# Refining a nanobody against an acyl carrier protein

The target was an acyl carrier protein from Eubacteriales, a member of a family of small proteins that shuttle growing acyl chains between enzymes.

Target sequence: MMKTLRERVLQILQEVRHDVDFEKETKLIDDGILDSFDIIAVVSELNENFEIEITADELEPENFNTLDAVVELVESLQ

Starting nanobody: QVQLQESGGGLVQPGGSLRLSCAASGTPLSPYGVGWYRQAPGKERELVASILVFEGTKYAESVEGRFTISRDNVKNTLYLQMNSLKPEDTAMYYCRDDFSGSWGQGTQVTVSS

Modelled complex:
């Protein structure tokens, strides 16, 4: 069964932090739910899985605070 | 890959100051995390100070108020300003790029009268 982009991104986030409800959280960065090592892991997995390059220009809280923001970021770099 | 070279260590009297530099080459220093670590003889390597994405600067309790970490992205260099040095600050100091996992070779700091 083929997964949507959103489902694939969700799976990656859950593999990094299985204890976080990414569908409900809206302040992953602003509330410190993800730390800097989580972001390193997320970025590395996204870059590898989608063959994209997230650079320093994309490292802003609004790009990572929600699942949908991360999905939009990935889509914009494809 | 990033290559890291520390400098600025030396022998200094208690109460003195030193400024360590970590010159990076090959690639820019990571925007995710960079930091200084130290290892005294017979002890484990410990975090001294770091600059972390979204979290800002962090310091070990033992150095807070005395040490200041900073970076210059134009020079691709990480710094550690060490003031009010104490004998217990004696160690080999290493810089690290957290994204690549790279370490420098280290620079010795010795605080002794």
């Amino acid at each position: 069964m083929m997964k949507t982009l959103r489902e694939r991104v969700l799976q990656i986030l859950q593999e990094v932090r299985h204890d976080v409800d990414f569908e409900k959280e809206t302040k992953l960065i602003d509330d410190g739910i993800l730390d800097s090592f989580d972001i390193i892991a997320v970025v590395s997995e996204l870059n590898e899985n989608f063959e994209i390059e997230i650079t320093a220009d994309e490292l802003e809280p609004e790009n990572f605070n929600t699942l949908d923001a991360v999905v939009e970021l990935v889509e914009s770099l494809q | 890959q990033v290559q890291l070279q520390e400098s600025g260590g030396g022998l200094v009297q208690p109460g003195g100051s030193l400024r360590l530099s970590c010159a990076a080459s090959g690639t820019p220093l990571s925007p995710y995390g960079v930091g200084w670590y130290r290892q005294a003889p017979g002890k484990e390597r410990e975090l001294v100070a770091s600059i972390l994405v979204f979290e800002g600067t962090k310091y070990a309790e033992s150095v807070e108020g005395r040490f200041t970490i900073s970076r210059d992205n134009v020079k691709n260099t990480l710094y550690l300003q060490m003031n009010s040095l104490k004998p217990e600050d004696t160690a080999m100091y290493y810089c690290r790029d957290d994204f690549s996992g790279s370490w420098g070779q280290g620079t010795q700091v010795t605080v002794s009268s």

The site was a largely helical patch where the target's hydrophobic Phe37, Ile39, Ile40, Val43 and Leu59 lay beside the polar Asp35 and Ser36. The nanobody met it with Pro31 and Tyr32 in CDR1, Leu52 through Glu55 in CDR2, and Asp98 and Phe99 in CDR3. Residues are numbered sequentially along each chain, without an antibody numbering scheme. Every structure and outcome described here was predicted by computation, and none was measured.

## Round 1: Phe99Tyr

The first change added a hydroxyl to the nanobody's Phe99, which rested on target Ile40. Predicted affinity was about the same, and the starting design was retained. The tyrosine lay against target Ser44 and hydrogen-bonded to Asn47, so it may have traded a hydrophobic contact for polar ones of similar worth.

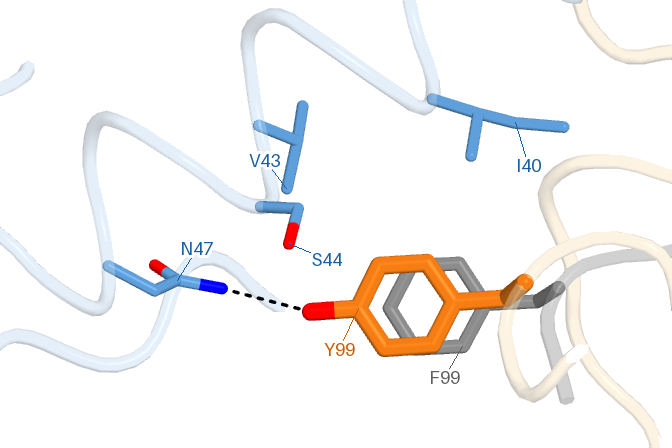
Phe99Tyr, with the old side chain in gray, the new one in orange, and target Ile40, Val43, Ser44 and Asn47 in blue. These views use one predicted model apiece and draw its polar contacts as dashes; the text goes by what most predictions agree on, which may be fewer bonds.

## Round 2: Tyr32Trp/Val53Leu

Both changes enlarged nanobody side chains. Tyr32 had touched target Ile39, Ile40, Val43 and Leu59, while Val53 had touched Ser36, Ile39 and Leu59. The pair ranked far worse and was dropped. No reliable binding arrangement emerged, perhaps because the added bulk crowded a shared surface, though neither change could be blamed individually.

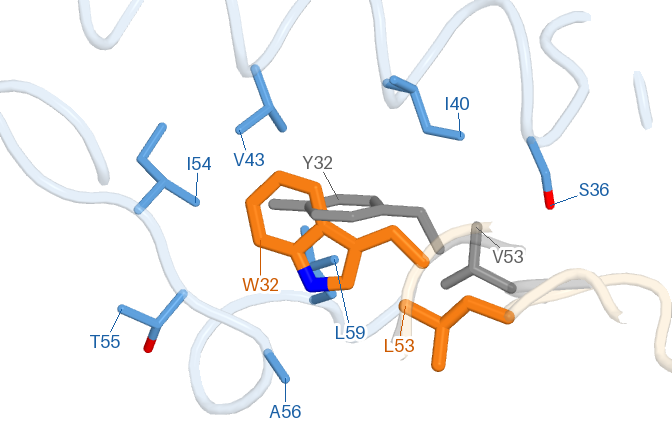
Tyr32Trp/Val53Leu near target Ser36, Ile40, Val43 and Leu59.

## Round 3: Tyr32Arg/Phe99Gly

Arginine replaced the nanobody's Tyr32 on the hydrophobic patch around target Val43, and glycine removed the Phe99 ring from target Ile40. The calculation strongly disfavored the combination, which was discarded. The nanobody could not be placed with confidence. A charge against nonpolar residues, the loss of aromatic packing, or both could have been responsible.

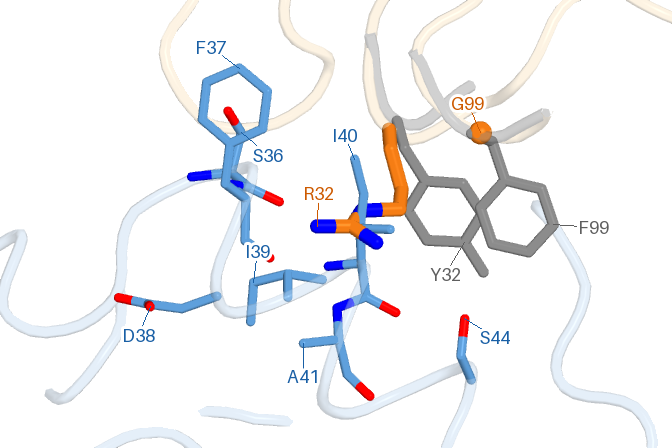
Tyr32Arg/Phe99Gly laid onto the earlier design's pose, near target Phe37, Ile39, Ile40 and Ser44.

## Round 4: Leu52Phe

In CDR2, Leu52, which sat against target Ser36, became phenylalanine. This variant ranked worse, so leucine stayed. Its position on the target was uncertain, but a broad, rigid ring may have been harder to fit beside the serine.

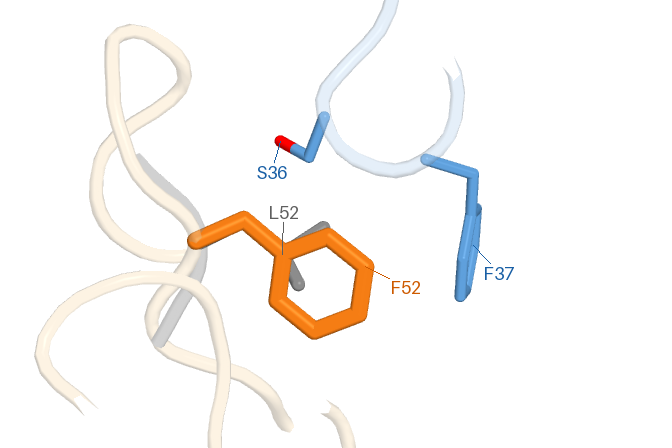
Leu52Phe beside target Ser36 and Phe37.

## Round 5: Tyr32Gly

Glycine at nanobody position 32 removed the side chain covering target Ile39, Ile40, Val43 and Leu59. The change was predicted to be harmful and was not kept. The model gave no dependable complex, plausibly because glycine left the patch uncovered and made CDR1 more flexible.

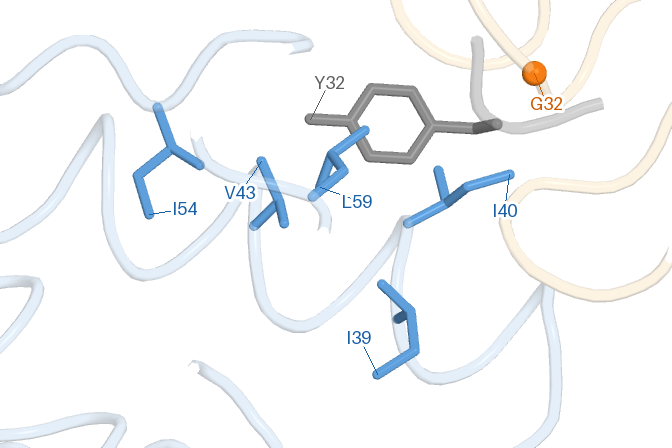
Tyr32Gly with target Ile39, Ile40, Val43 and Leu59.

## Round 6: Tyr32Met

Methionine next replaced the nanobody's Tyr32 on that same hydrophobic patch. Predicted affinity was higher, and this became the best design so far.

Met32 touched the same target residues as tyrosine had, but CDR2 settled differently. Leu52 reached target Phe37, the Val53 backbone hydrogen-bonded to target Ser36, and Glu55 gained contact with that serine while losing its close like-charge pairing with target Asp35. A slimmer, flexible nonpolar side chain probably let the neighboring loop seat better.

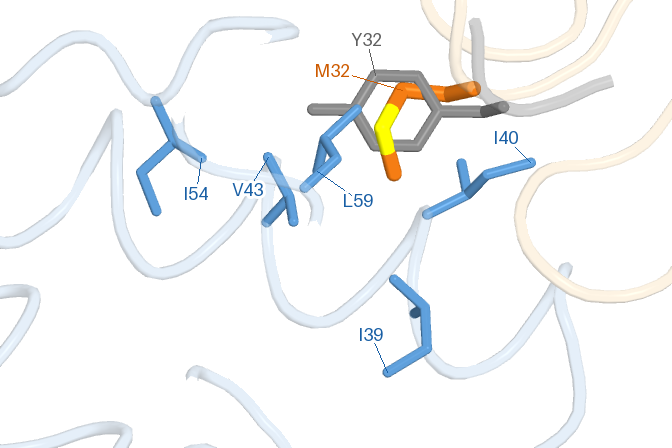
Tyr32Met among target Ile39, Ile40, Val43 and Leu59.

## Round 7: Gly33Phe/Glu55Arg

The nanobody's Gly33, which only grazed target Ile40, became phenylalanine. Its Glu55, which touched target Asp35 and hydrogen-bonded to Ser36, became arginine. Together they ranked far worse and were abandoned. No convincing complex was found. Any attraction between arginine and target Asp35 may have been outweighed by lost hydrogen bonding or by crowding from the new ring.

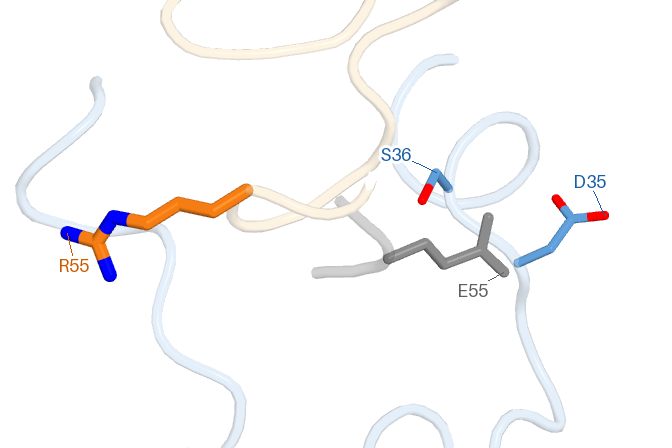
Glu55Arg laid onto the earlier design's pose, beside target Asp35 and Ser36.

## Round 8: Met32Leu/Phe99Ser

Leucine replaced the nanobody's Met32, which touched target Ile39, Ile40, Val43 and Leu59. Serine replaced its Phe99, which by then lay on target Val43 and Ser44. The calculation favored the pair, and both were carried forward.

Leu32 kept the methionine's contacts except Ile39, Ser99 had no lasting contact, and nanobody Asp98 left target Phe37. These losses did not explain the gain. Leucine may have fitted more snugly, but its effect was not isolated.

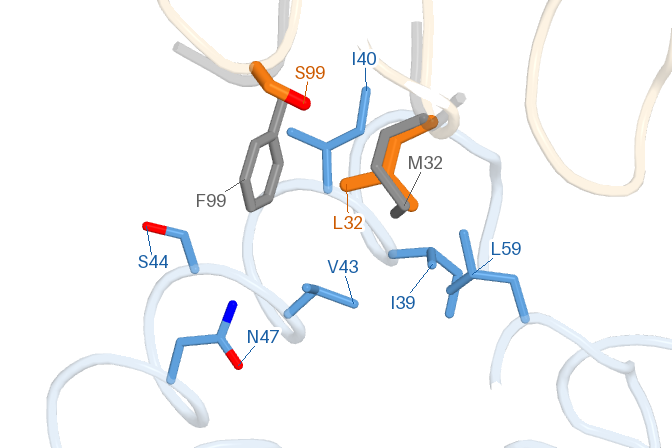
Met32Leu/Phe99Ser with target Ile40, Val43, Ser44 and Leu59.

## Round 9: Leu32Tyr/Glu55Arg

The nanobody's Leu32, on target Ile40, Val43 and Leu59, reverted to tyrosine, while its Glu55, hydrogen-bonded to the side chain and backbone of target Ser36, became arginine. Predicted affinity was much lower, and neither change was kept.

Tyr32 added target Ile39 to the leucine's contacts, and Arg55 bonded to the backbone of target Ile29 instead of Ser36. Nanobody Leu52 lost target Ser36 and Phe37, and Val53 lost its backbone hydrogen bond. Disruption around Ser36 was the likely cost, and either change could have contributed.

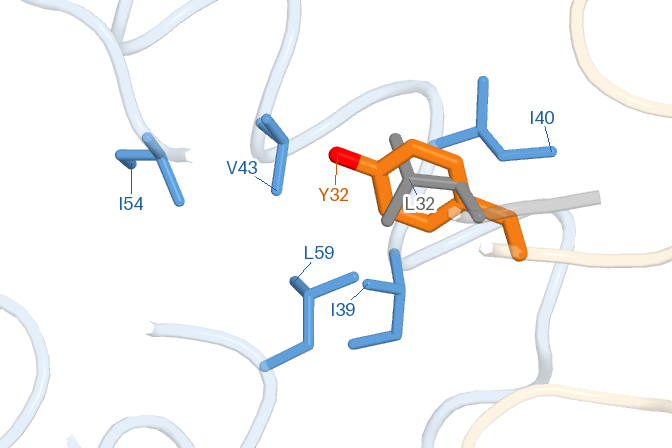
Leu32Tyr against target Ile39, Ile40, Val43 and Leu59.

## Round 10: Leu32Val

Valine shortened the nanobody's Leu32, which lay on target Ile40, Val43 and Leu59. The design ranked far worse, so leucine remained. Valine touched the same residues, leaving the drop unexplained by contacts alone. Being shorter and branched next to the backbone, it may have filled the space less well.

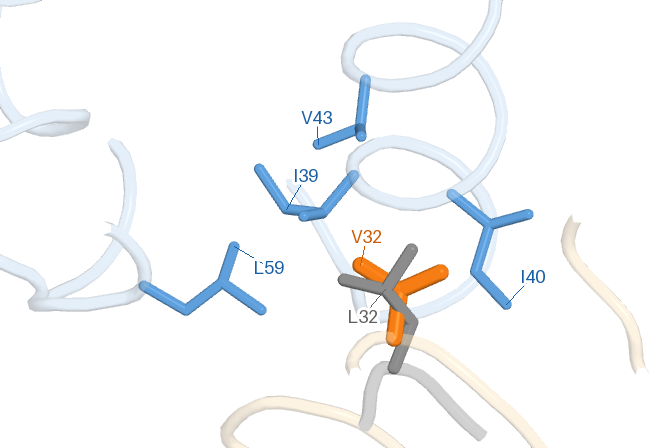
Leu32Val with target Ile39, Ile40, Val43 and Leu59.

## Round 11: Leu52Trp/Phe54Leu

In CDR2, tryptophan replaced Leu52, which touched target Ser36 and Phe37. Leucine replaced Phe54, which nestled among target Ile29, Ile39, Leu59, Glu60, Pro61 and Phe64. The pair was predicted to be very harmful and was dropped.

The nanobody adopted a different pose, with Trp52 making no consistent contact and Leu54 on target Val43, Thr55 and Leu59. Losing the ring from its pocket, adding bulk at position 52, or both may have displaced the loop.

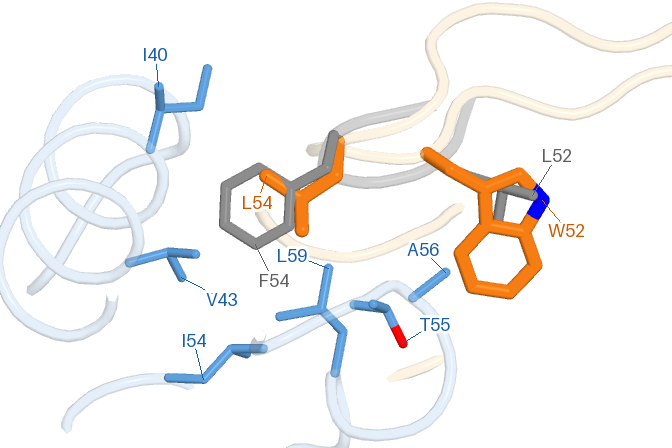
Leu52Trp/Phe54Leu, with the old binder laid onto the new pose, near target Val43, Thr55 and Leu59.

## Round 12: Ser99Tyr

The nanobody's Ser99, which had no stable partner on the target, became tyrosine. This ranked better and became the best design so far. Tyr99 lay on target Val43 and Ser44 and hydrogen-bonded to Asn47, while nanobody Asp98 regained target Phe37. Tyrosine probably helped by reaching a surface that serine left unused, whereas in round 1 it had replaced a ring already in contact.

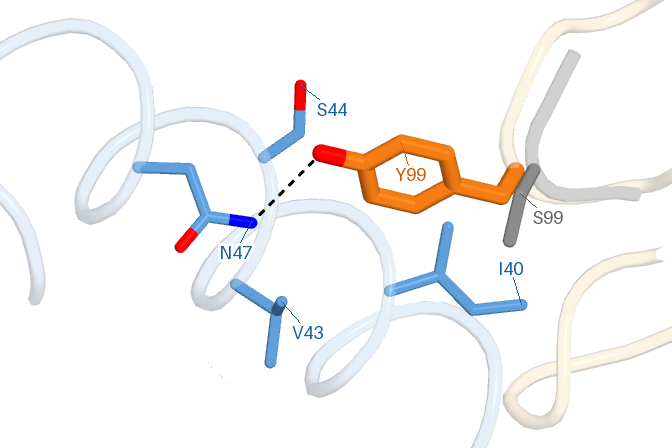
Ser99Tyr beside target Val43, Ser44 and Asn47.

## Round 13: Leu32Gln/Tyr99Phe

Glutamine replaced the nanobody's Leu32 on target Ile40, Val43 and Leu59, and its Tyr99 lost the hydroxyl that bonded to target Asn47. The combination was strongly disfavored by the calculation and set aside.

Gln32 only brushed target Leu59, and Phe99 moved onto the leucine's former patch. Nanobody Val53 and Asp98 gained target Ile40, but Pro31 and Val53 lost target Leu59, and Leu52 lost target Phe37. A polar amide probably suited the patch poorly, although the missing hydroxyl may also have mattered.

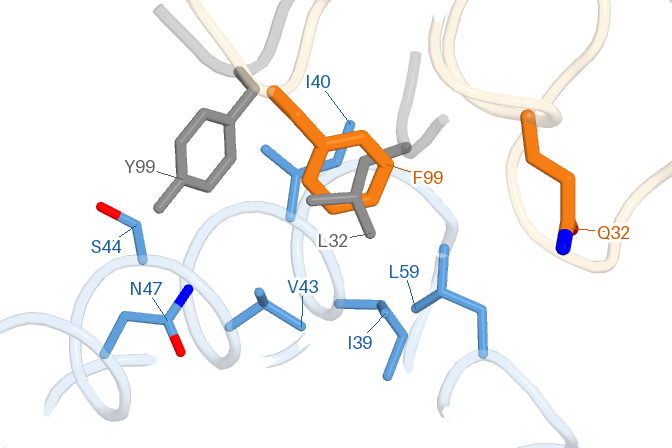
Leu32Gln/Tyr99Phe with target Ile40, Val43, Asn47 and Leu59.

## Round 14: Leu32Ile/Tyr99Arg

On the hydrophobic patch, the nanobody's Leu32 became isoleucine, while its Tyr99, in contact with target Val43, Ser44 and Asn47, became arginine. Predicted affinity was far lower, and both were rejected. No trustworthy placement was obtained. Isoleucine branches next to the backbone, as valine does, and may have fitted similarly badly, but arginine also exchanged a ring for a charge.

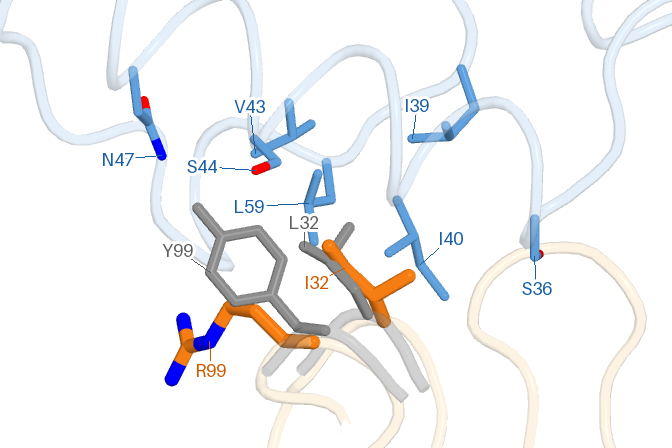
Leu32Ile/Tyr99Arg near target Ile40, Val43, Ser44 and Asn47.

## Round 15: Tyr99Ile

Isoleucine alone replaced the nanobody's Tyr99, which rested on target Val43 and Ser44 and bonded to Asn47. The variant ranked far worse, so tyrosine stayed. The modelled complex was unreliable. Because serine had been tolerated here without lasting contacts, lost interactions seemed an incomplete explanation, and isoleucine's branching may also have disturbed CDR3.

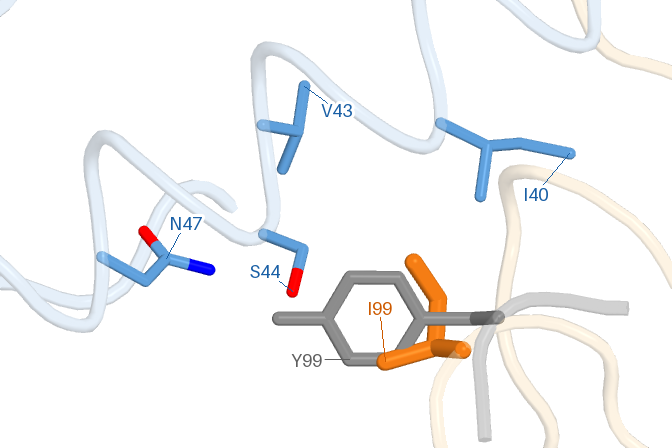
Tyr99Ile with target Ile40, Val43, Ser44 and Asn47.

## Round 16: Lys58Asn/Asp98Glu

The nanobody's Lys58, which had no persistent target contact, became asparagine, and its Asp98, against target Phe37, lengthened to glutamate. The pair was predicted to be helpful and gave the best design so far. Asn58 likewise lacked a regular partner, and Glu98 still touched Phe37, so the contacts offered no explanation. Longer reach or an indirect effect on CDR2 was possible, but neither change could be credited alone.

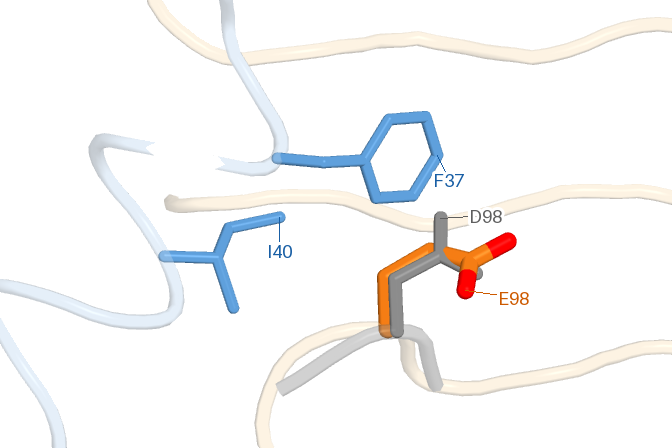
Asp98Glu beside target Phe37 and Ile40.

## Round 17: Pro31Tyr

In CDR1, tyrosine replaced Pro31, which touched target Ala56 and Leu59. The calculation disfavored this change, and proline was retained. Tyr31 kept Ala56 but lost Leu59. That loss, perhaps together with the removal of proline's backbone restraint, was the likely cause.

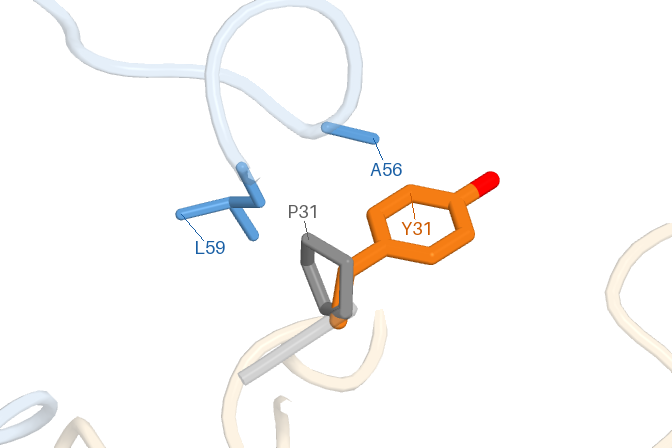
Pro31Tyr with target Ala56 and Leu59.

## The final design

The best design overall came from round 16 and carried Tyr32Leu/Lys58Asn/Asp98Glu/Phe99Tyr relative to the start. It ranked far better than the starting nanobody, and its interface was predicted with confidence.

Final sequence: QVQLQESGGGLVQPGGSLRLSCAASGTPLSPLGVGWYRQAPGKERELVASILVFEGTNYAESVEGRFTISRDNVKNTLYLQMNSLKPEDTAMYYCRDEYSGSWGQGTQVTVSS

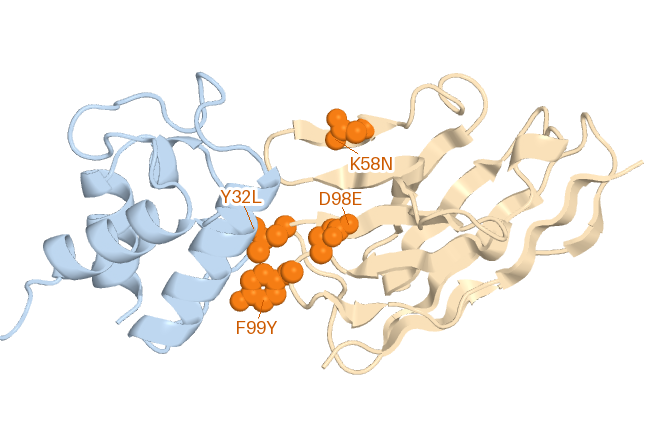
The whole final complex, with the target in pale blue, the nanobody in pale orange, and the side chains that differ from the start as orange spheres.

## What this target wants from a binder

The predictions favored a medium-sized nonpolar side chain at nanobody position 32, covering target Ile40, Val43 and Leu59. Methionine ranked above tyrosine, and leucine far above valine. At position 99 they favored tyrosine, with its ring on target Val43 and Ser44 and a hydrogen bond to Asn47, although phenylalanine did about as well in the starting design.

In the favored CDR2, Phe54 filled a largely hydrophobic pocket, while Leu52, Val53 and Glu55 surrounded target Ser36 with compact packing and hydrogen bonds. Elsewhere, nanobody Pro31 covered target Ala56 and Leu59, and Glu98 met target Phe37. The preferences at positions 53, 54, 55 and 98 were less certain, because none was changed alone.

Single changes argued against glycine or valine at 32, isoleucine at 99, phenylalanine at 52 and tyrosine at 31. The predictions also disfavored every combination that introduced tryptophan, put arginine at the interface, or placed glutamine on the hydrophobic patch.